The surface covered by this binder lies on a peroxiredoxin from Micrococcaceae, also called alkyl hydroperoxide reductase subunit C. It combines a helical stretch rich in charged side chains with neighbouring loops that bear aromatic and polar ones.

Target sequence: MAETPALRDAHGTGWPWPPVAPGERAVWLVFLPGAFTPVCTGELEWLGALAEELAADGVGVRVVSCDAAPVLREVAERMRLPGACVMLSDFWPHGAAARACGLLDEATGRPRRVSVLLDADGAERARVAPSTPGGARTPQDHRDAVARLA

Starting binder, a 92-residue helical miniprotein: SELEALFSPSQLDFINQLAEMIVYLVKKVQRGEMSKERMFELSDGAGPNVKEARGGASVEDFREMVLEEIRKLDSSADFDLVNRVLDRLLAQ

Predicted structure:
Amino acid sequence: MAETPALRDAHGTGWPWPPVAPGERAVWLVFLPGAFTPVCTGELEWLGALAEELAADGVGVRVVSCDAAPVLREVAERMRLPGACVMLSDFWPHGAAARACGLLDEATGRPRRVSVLLDADGAERARVAPSTPGGARTPQDHRDAVARLA
Amino acid sequence: SELEALFSPSQLDFINQLAEMIVYLVKKVQRGEMSKERMFELSDGAGPNVKEARGGASVEDFREMVLEEIRKLDSSADFDLVNRVLDRLLAQ
């Protein structure tokens, strides 16, 4: 039985599913296998700036992992992520958001490294994954996908 | 374990995530990277979810299940701090 995602940001505030805020025309769900891995850390270095850039275009960025909210808070503070880069905990029910997107790796219990672009109605419009296994995503691939929205 | 049999899969999933969170925060304090006060602030937010996830299980059984999972994750965790976090979570 699939459970409805119950996402919380790094400060414990609940977010709707899909996590689109009022006024946003679309949202990136940027899934991370774990917030403290070296590859994820490298991606977080540019996700803050991307989130600010896309916010001006009405596109939100939500960084989603199964880490508990306090852990995500520690990451956001350490990386000095701007408020536009919202980290959401998929802690309980475990991986419900990742599962809803077909991205929960059942063998590891962790989300795959994939970004999903949802429009304001929650319909999936694009995905971004690394070009190689174990590799990082790029900010340009996210921009390109947004540019293709009608 | 015999204790595991008292909990549903959903409860055990929550217990595992809670144990990981507690170990993480406690280890940060042990390393001088976080204050105890900050640790308690971050962990207190889980109180309502702990009560809901515990359901009909006794406080003692739930506590011991979390402790068992913490020991599996990192036996070097400061169990005085772990128990203080659990005391606060279970008092809510």
């Amino acid at each position: 039985m699939a459970e409805t995602p119950a996402l919380r940001d790094a400060h414990g505030t609940g977010w709707p599913w899909p996590p689109v805020a009022p006024g946003e025309r679309a949202v990136w769900l940027v899934f991370l296998p774990g917030a403290f891995t070296p590859v994820c850390t490298g991606e977080l270095e540019w996700l803050g700036a991307l989130a600010e850039e896309l916010a001006a275009d009405g596109v939100g960025v939500r960084v989603v992992s199964c880490d508990a909210a306090p852990v995500l808070r520690e990451v956001a503070e350490r990386m000095r992520l701007p408020g536009a880069c919202v980290m959401l905990s998929d802690f309980w029910p475990h991986g419900a958001a990742a599962r809803a997107c077909g991205l929960l790796d059942e063998a590891t219990g962790r989300p795959r490294r994939v970004s999903v672009l949802l429009d304001a109605d929650g319909a999936e419009r694009a995905r971004v994954a690394p070009s190689t296994p174990g590799g990082a995503r790029t900010p340009q691939d996210h921009r390109d996908a947004v540019a293709r929205l009608a | 374990s015999e204790l595991e049999a008292l909990f549903s899969p959903s409860q055990l999933d929550f217990i595992n995530q809670l144990a990981e969170m507690i170990v993480y925060l406690v280890k940060k304090v042990q390393r001088g990277e976080m204050s105890k006060e900050r640790m308690f602030e971050l962990s207190d937010g889980a109180g309502p979810n702990v009560k809901e996830a515990r359901g009909g299980a006794s406080v003692e059984d739930f506590r011991e299940m979390v402790l068992e999972e913490i020991r599996k994750l990192d036996s070097s965790a400061d169990f005085d701090l772990v128990n203080r976090v659990l005391d606060r979570l279970l008092a809510q």

Every structure and outcome here reflects a prediction of the interface, and none was measured in a laboratory. Each mutant was made from, and compared with, the template, meaning the best design up to that point.

The first mutant carried N49P, in the binder's third helix. N49 had no dependable contacts, since the starting binder could not be placed with confidence. Computed binding went up sharply, and this mutant became the template. P49 rested against target F91. Proline's nonpolar ring suits an aromatic face, and its rigidity may also have steadied the backbone.

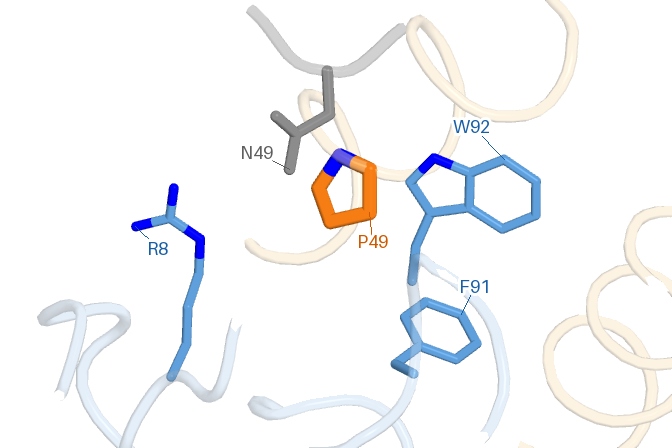
N49P near target R8, F91 and W92, with the old side chain gray, the new one orange and target residues blue. Each close-up shows one of several predicted models, with close polar atoms joined by dashes; the discussion ignores those that don't recur across predictions.

R84Q replaced an arginine in the fifth helix that had no consistent contact with the target. Computed binding went down steeply. Q84 made no lasting contact either, yet binder M21 lost target A68 and P70, and binder E41 lost its salt bridge to target R73. The effect was presumably indirect, and the contacts do not reveal its cause.

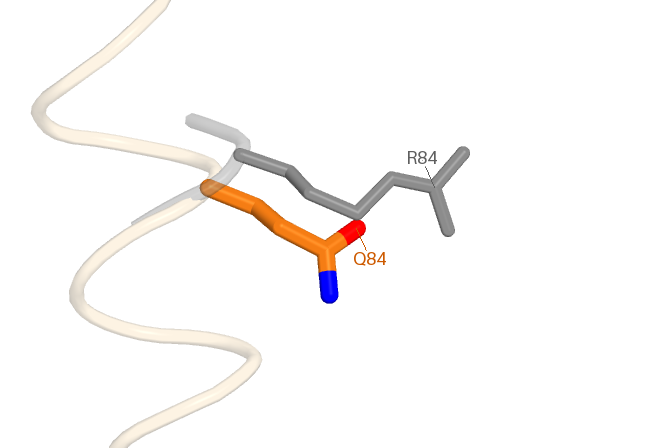
R84Q, with no target residue near enough to draw.

The next mutant paired D13N, in the second helix, with A46E, in the third. D13 had touched target H94, and A46 target P70. Together they sent computed binding down. N13 kept H94, but E46 now met target H11 and G12, and binder L42 left target R73. A long, charged side chain may fit poorly beside P70, though neither change was tested alone.

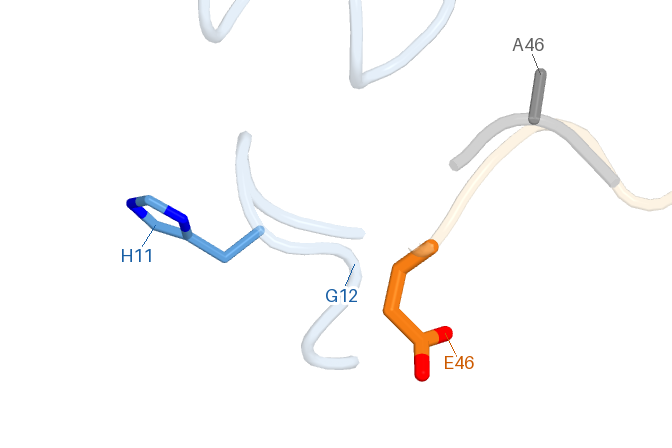
A46E beside target H11 and G12, with the old binder laid onto the new pose.

R38L and E52L put two leucines in the third helix. R38 had formed a salt bridge with target E77 while lying near the like-charged R73, and E52 had leaned on target W92. Computed binding fell a long way, and the binder's placement became uncertain. Losing the salt bridge could have contributed, but either change might have been responsible.

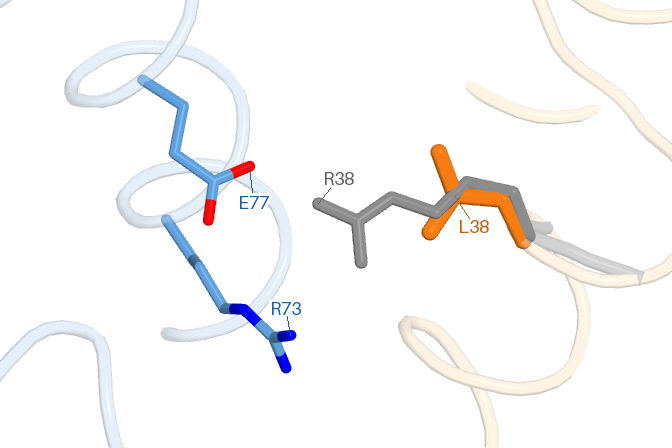
R38L near target R73 and E77, with the mutant laid onto the template's pose.

D13F exchanged the aspartate beside target H94 for an aromatic residue. Up went computed binding, and the change was carried forward. F13 retained H94 and reached target T108 and G109, while binder S10 gained contact with target W92. The broad ring probably bridged the histidine and the adjacent loop as aspartate could not.

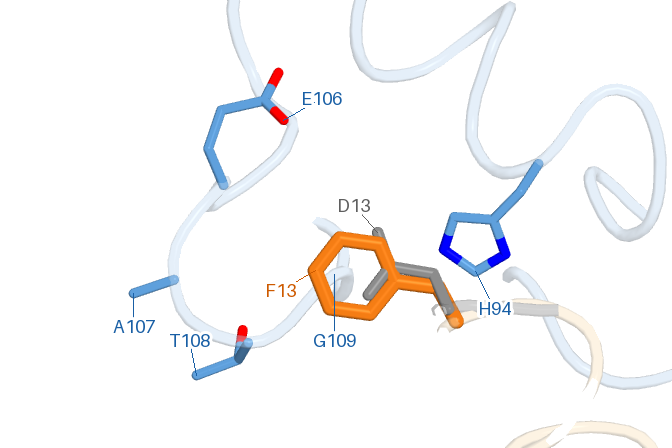
D13F among target H94, E106, A107, T108 and G109.

F13L then put leucine in place of the ring that lay across target H94, T108 and G109. The result was a large drop in computed binding. L13 held H94 and G109 but missed T108, and binder S10 lost target W92. Hydrophobicity alone seemed insufficient, which pointed to the ring's size or flatness.

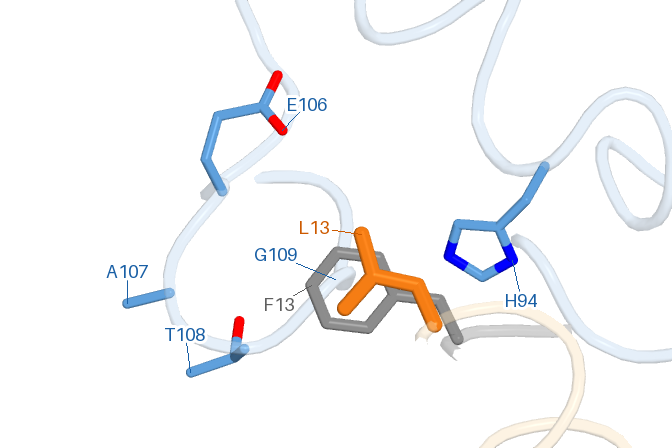
F13L with target H94 and the loop from E106 to G109.

L42I altered the branching of a third-helix residue that touched target R73 and E74. Computed binding went down. I42 kept E74 but traded R73 for P70 and V71, while binder L18 lost target F91 and binder M21 lost target A68. Branching nearer the backbone may have nudged the helices out of position, at a cost that new polar contacts elsewhere did not repay.

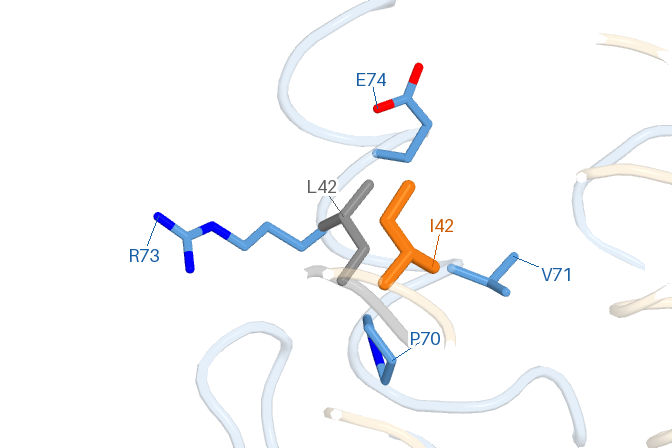
L42I beside target P70, V71, R73 and E74.

S10W and Q11W came together in the second helix, where S10 had touched target W92 and Q11 had only grazed it. This pair lowered computed binding greatly. W10 met target H94 and W11 met W92, but binder Y24 lost its hydrogen bond to target E74. The added bulk at one end of the helix may have disturbed its fit further along.

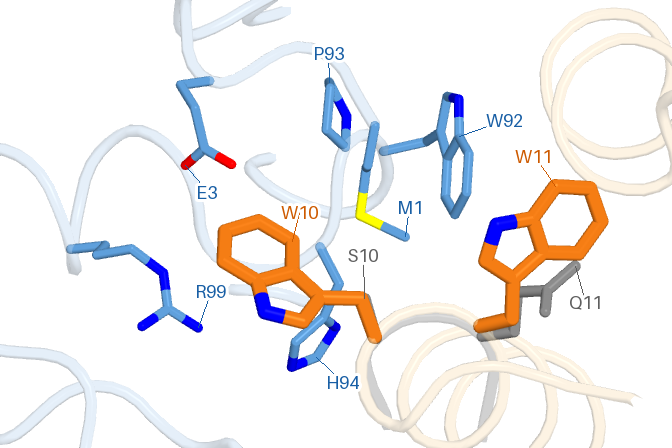
S10W and Q11W near target W92, P93, H94 and R99.

N16Y enlarged a second-helix residue that just brushed target R110. Computed binding declined, even though Y16 formed a hydrogen bond to R110. The contacts do not explain the loss, and they show that a new hydrogen bond need not improve a prediction.

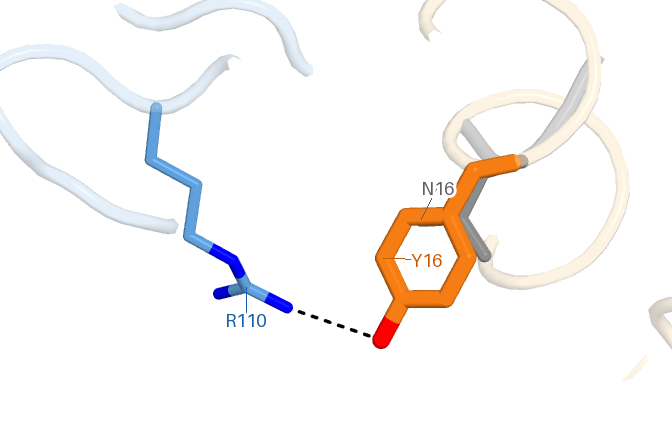
N16Y next to target R110.

In A53E, glutamate replaced a third-helix alanine that sat against target W92. Computed binding went down by a wide margin. E53 still touched W92 and added a hydrogen bond to it, but binder S10 lost that tryptophan, and binder L42 slid from target R73 and E74 to P70. A larger side chain probably pushed the helix out of its seat.

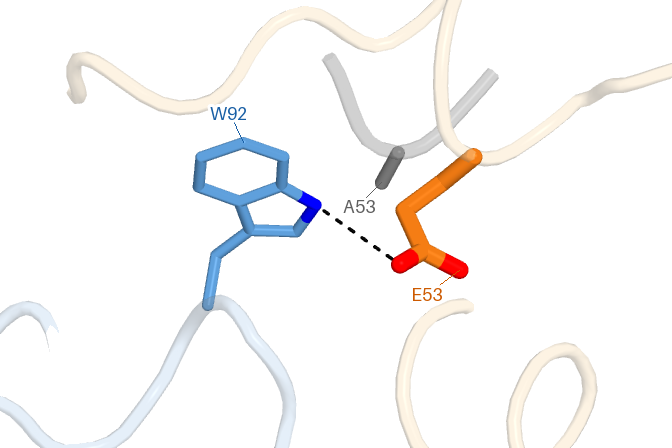
A53E against target W92.

Another mutant combined F13T and R38D, replacing the ring across target H94, T108 and G109 and the arginine paired with target E77. A steep fall in computed binding followed. T13 touched only H94, and D38 found no stable partner. Lost loop coverage and a negative charge near E77 were both plausible causes, and this mutant could not separate them.

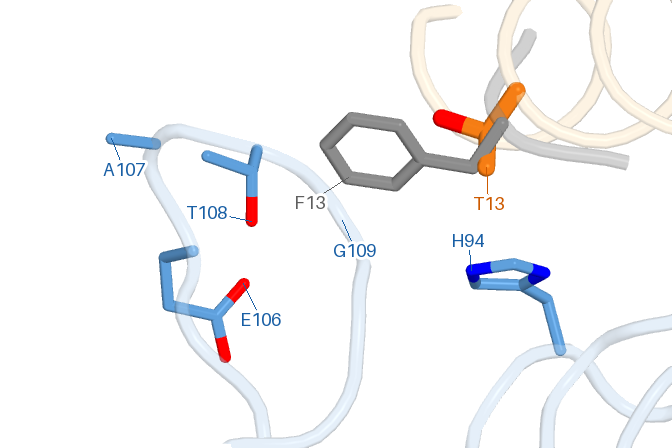
F13T with target H94 and residues E106 to G109.

F13A and A53W shrank the residue spanning target H94, T108 and G109 and enlarged the one against target W92. Computed binding again went far down. A13 reached only H94, and W53 stayed on W92. Binder L42 shifted just as it had with A53E, hinting that position 53 had little room, although removing F13 could itself explain the decline.

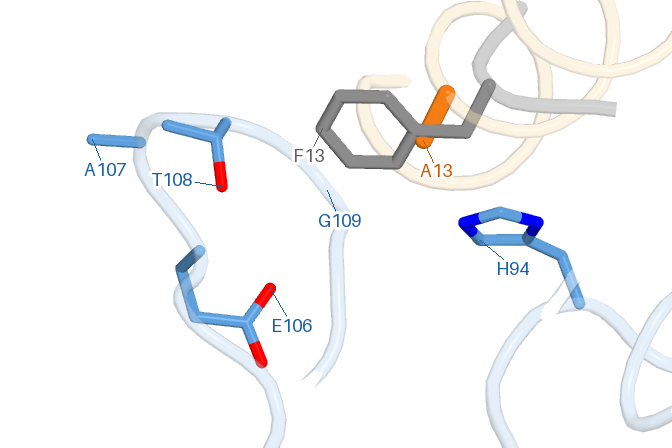
F13A facing target H94, E106, A107, T108 and G109.

M21L changed a second-helix methionine that nestled against target A68, P70 and V71. With it, computed binding dropped heavily. L21 only skimmed those residues, suggesting that this patch needed the reach and flexibility of an unbranched chain.

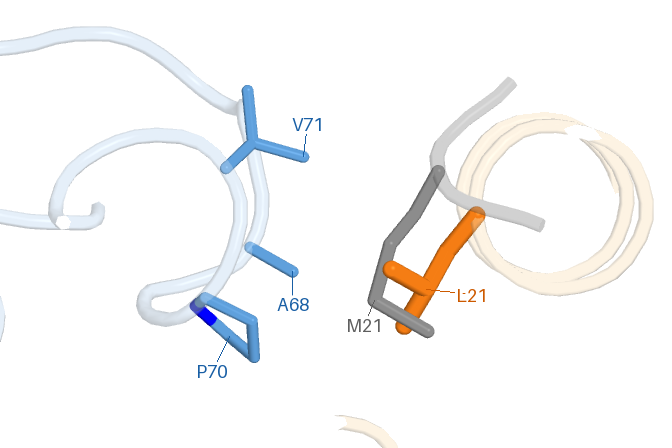
M21L over target A68, P70 and V71.

S10D and L25F were made together in the second helix. S10 had touched target W92, whereas L25 had no regular partner on the target. Computed binding went up, and both changes entered the template. D10 lay against target W92 and H94 and formed a salt bridge with R99, despite the nearby negative E106. F25 covered target P70, V71 and E74. Binder F13 also gained target A107 and binder Y24 a hydrogen bond to target R78, though binder M21 lost target A68. Charge pairing and extra nonpolar burial may each have helped.

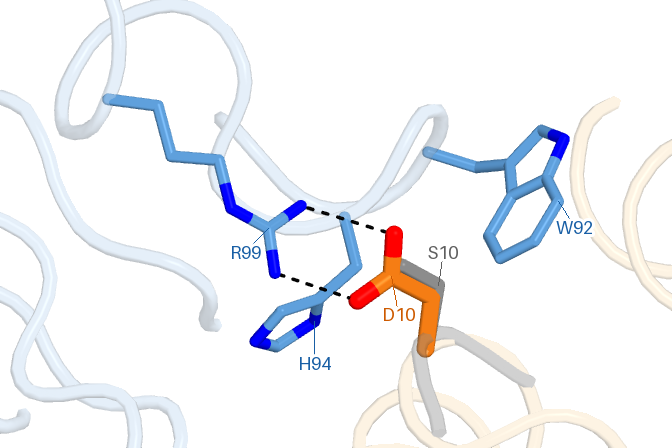
S10D among target W92, H94 and R99.

D10N and Y24I removed the charge paired with target R99 and a tyrosine that touched target F36 and E74 and hydrogen-bonded to E74 and R78. Computed binding stayed about level, so the template was kept. N10 still met W92 and H94 and hydrogen-bonded to R99, while I24 retained only F36. Neither the salt bridge nor the tyrosine's hydrogen bonds appeared essential, unless one change offset the other.

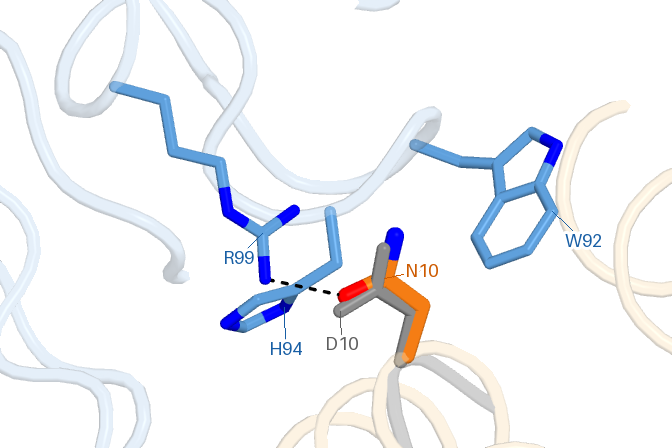
D10N among target W92, H94 and R99.

The best design overall was therefore the template carrying S10D, D13F, L25F and N49P. Its computed binding was far above that of the start, and its interface was predicted with confidence.

Final sequence: SELEALFSPDQLFFINQLAEMIVYFVKKVQRGEMSKERMFELSDGAGPPVKEARGGASVEDFREMVLEEIRKLDSSADFDLVNRVLDRLLAQ

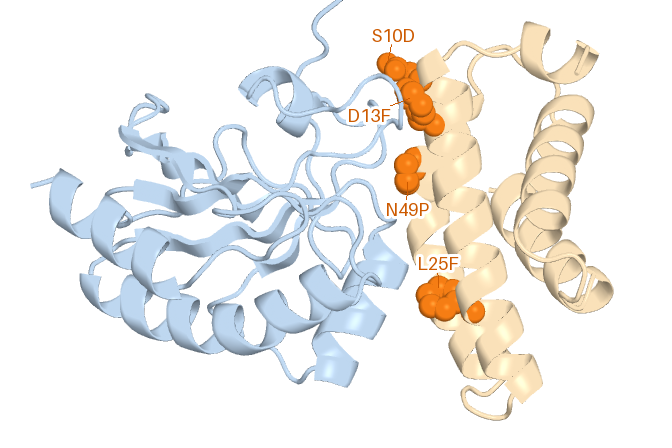
The final complex, with the target pale blue, the binder pale orange and side chains that differ from the start as orange spheres.

Against this target, the predictions favored a binder whose second and third helices covered the loop aromatics and the helical patch together. The clearest preferences were proline at binder position 49 on target F91, phenylalanine at 13 across target H94 and A107 to G109, methionine at 21 on target P70 and V71, and leucine at 42 on target R73 and E74. Alanine at 53 suited target W92. With less certainty, they favored alanine at 46 and phenylalanine at 25 beside target P70, and aspartate or asparagine at 10 near target R99.

Binder F14, Q17 and L18 also met target F91, though they were never varied. Modelled salt bridges joined binder E20, K28, R38 and E41 to target R110, E74, E77 and R73, respectively. The predictions argued against smaller side chains at 13, larger ones at 53, tyrosine at 16, paired tryptophans at 10 and 11, and even the conservative swaps tried at 21 and 42. They also favored keeping binder R84, although it had no steady hold on the target.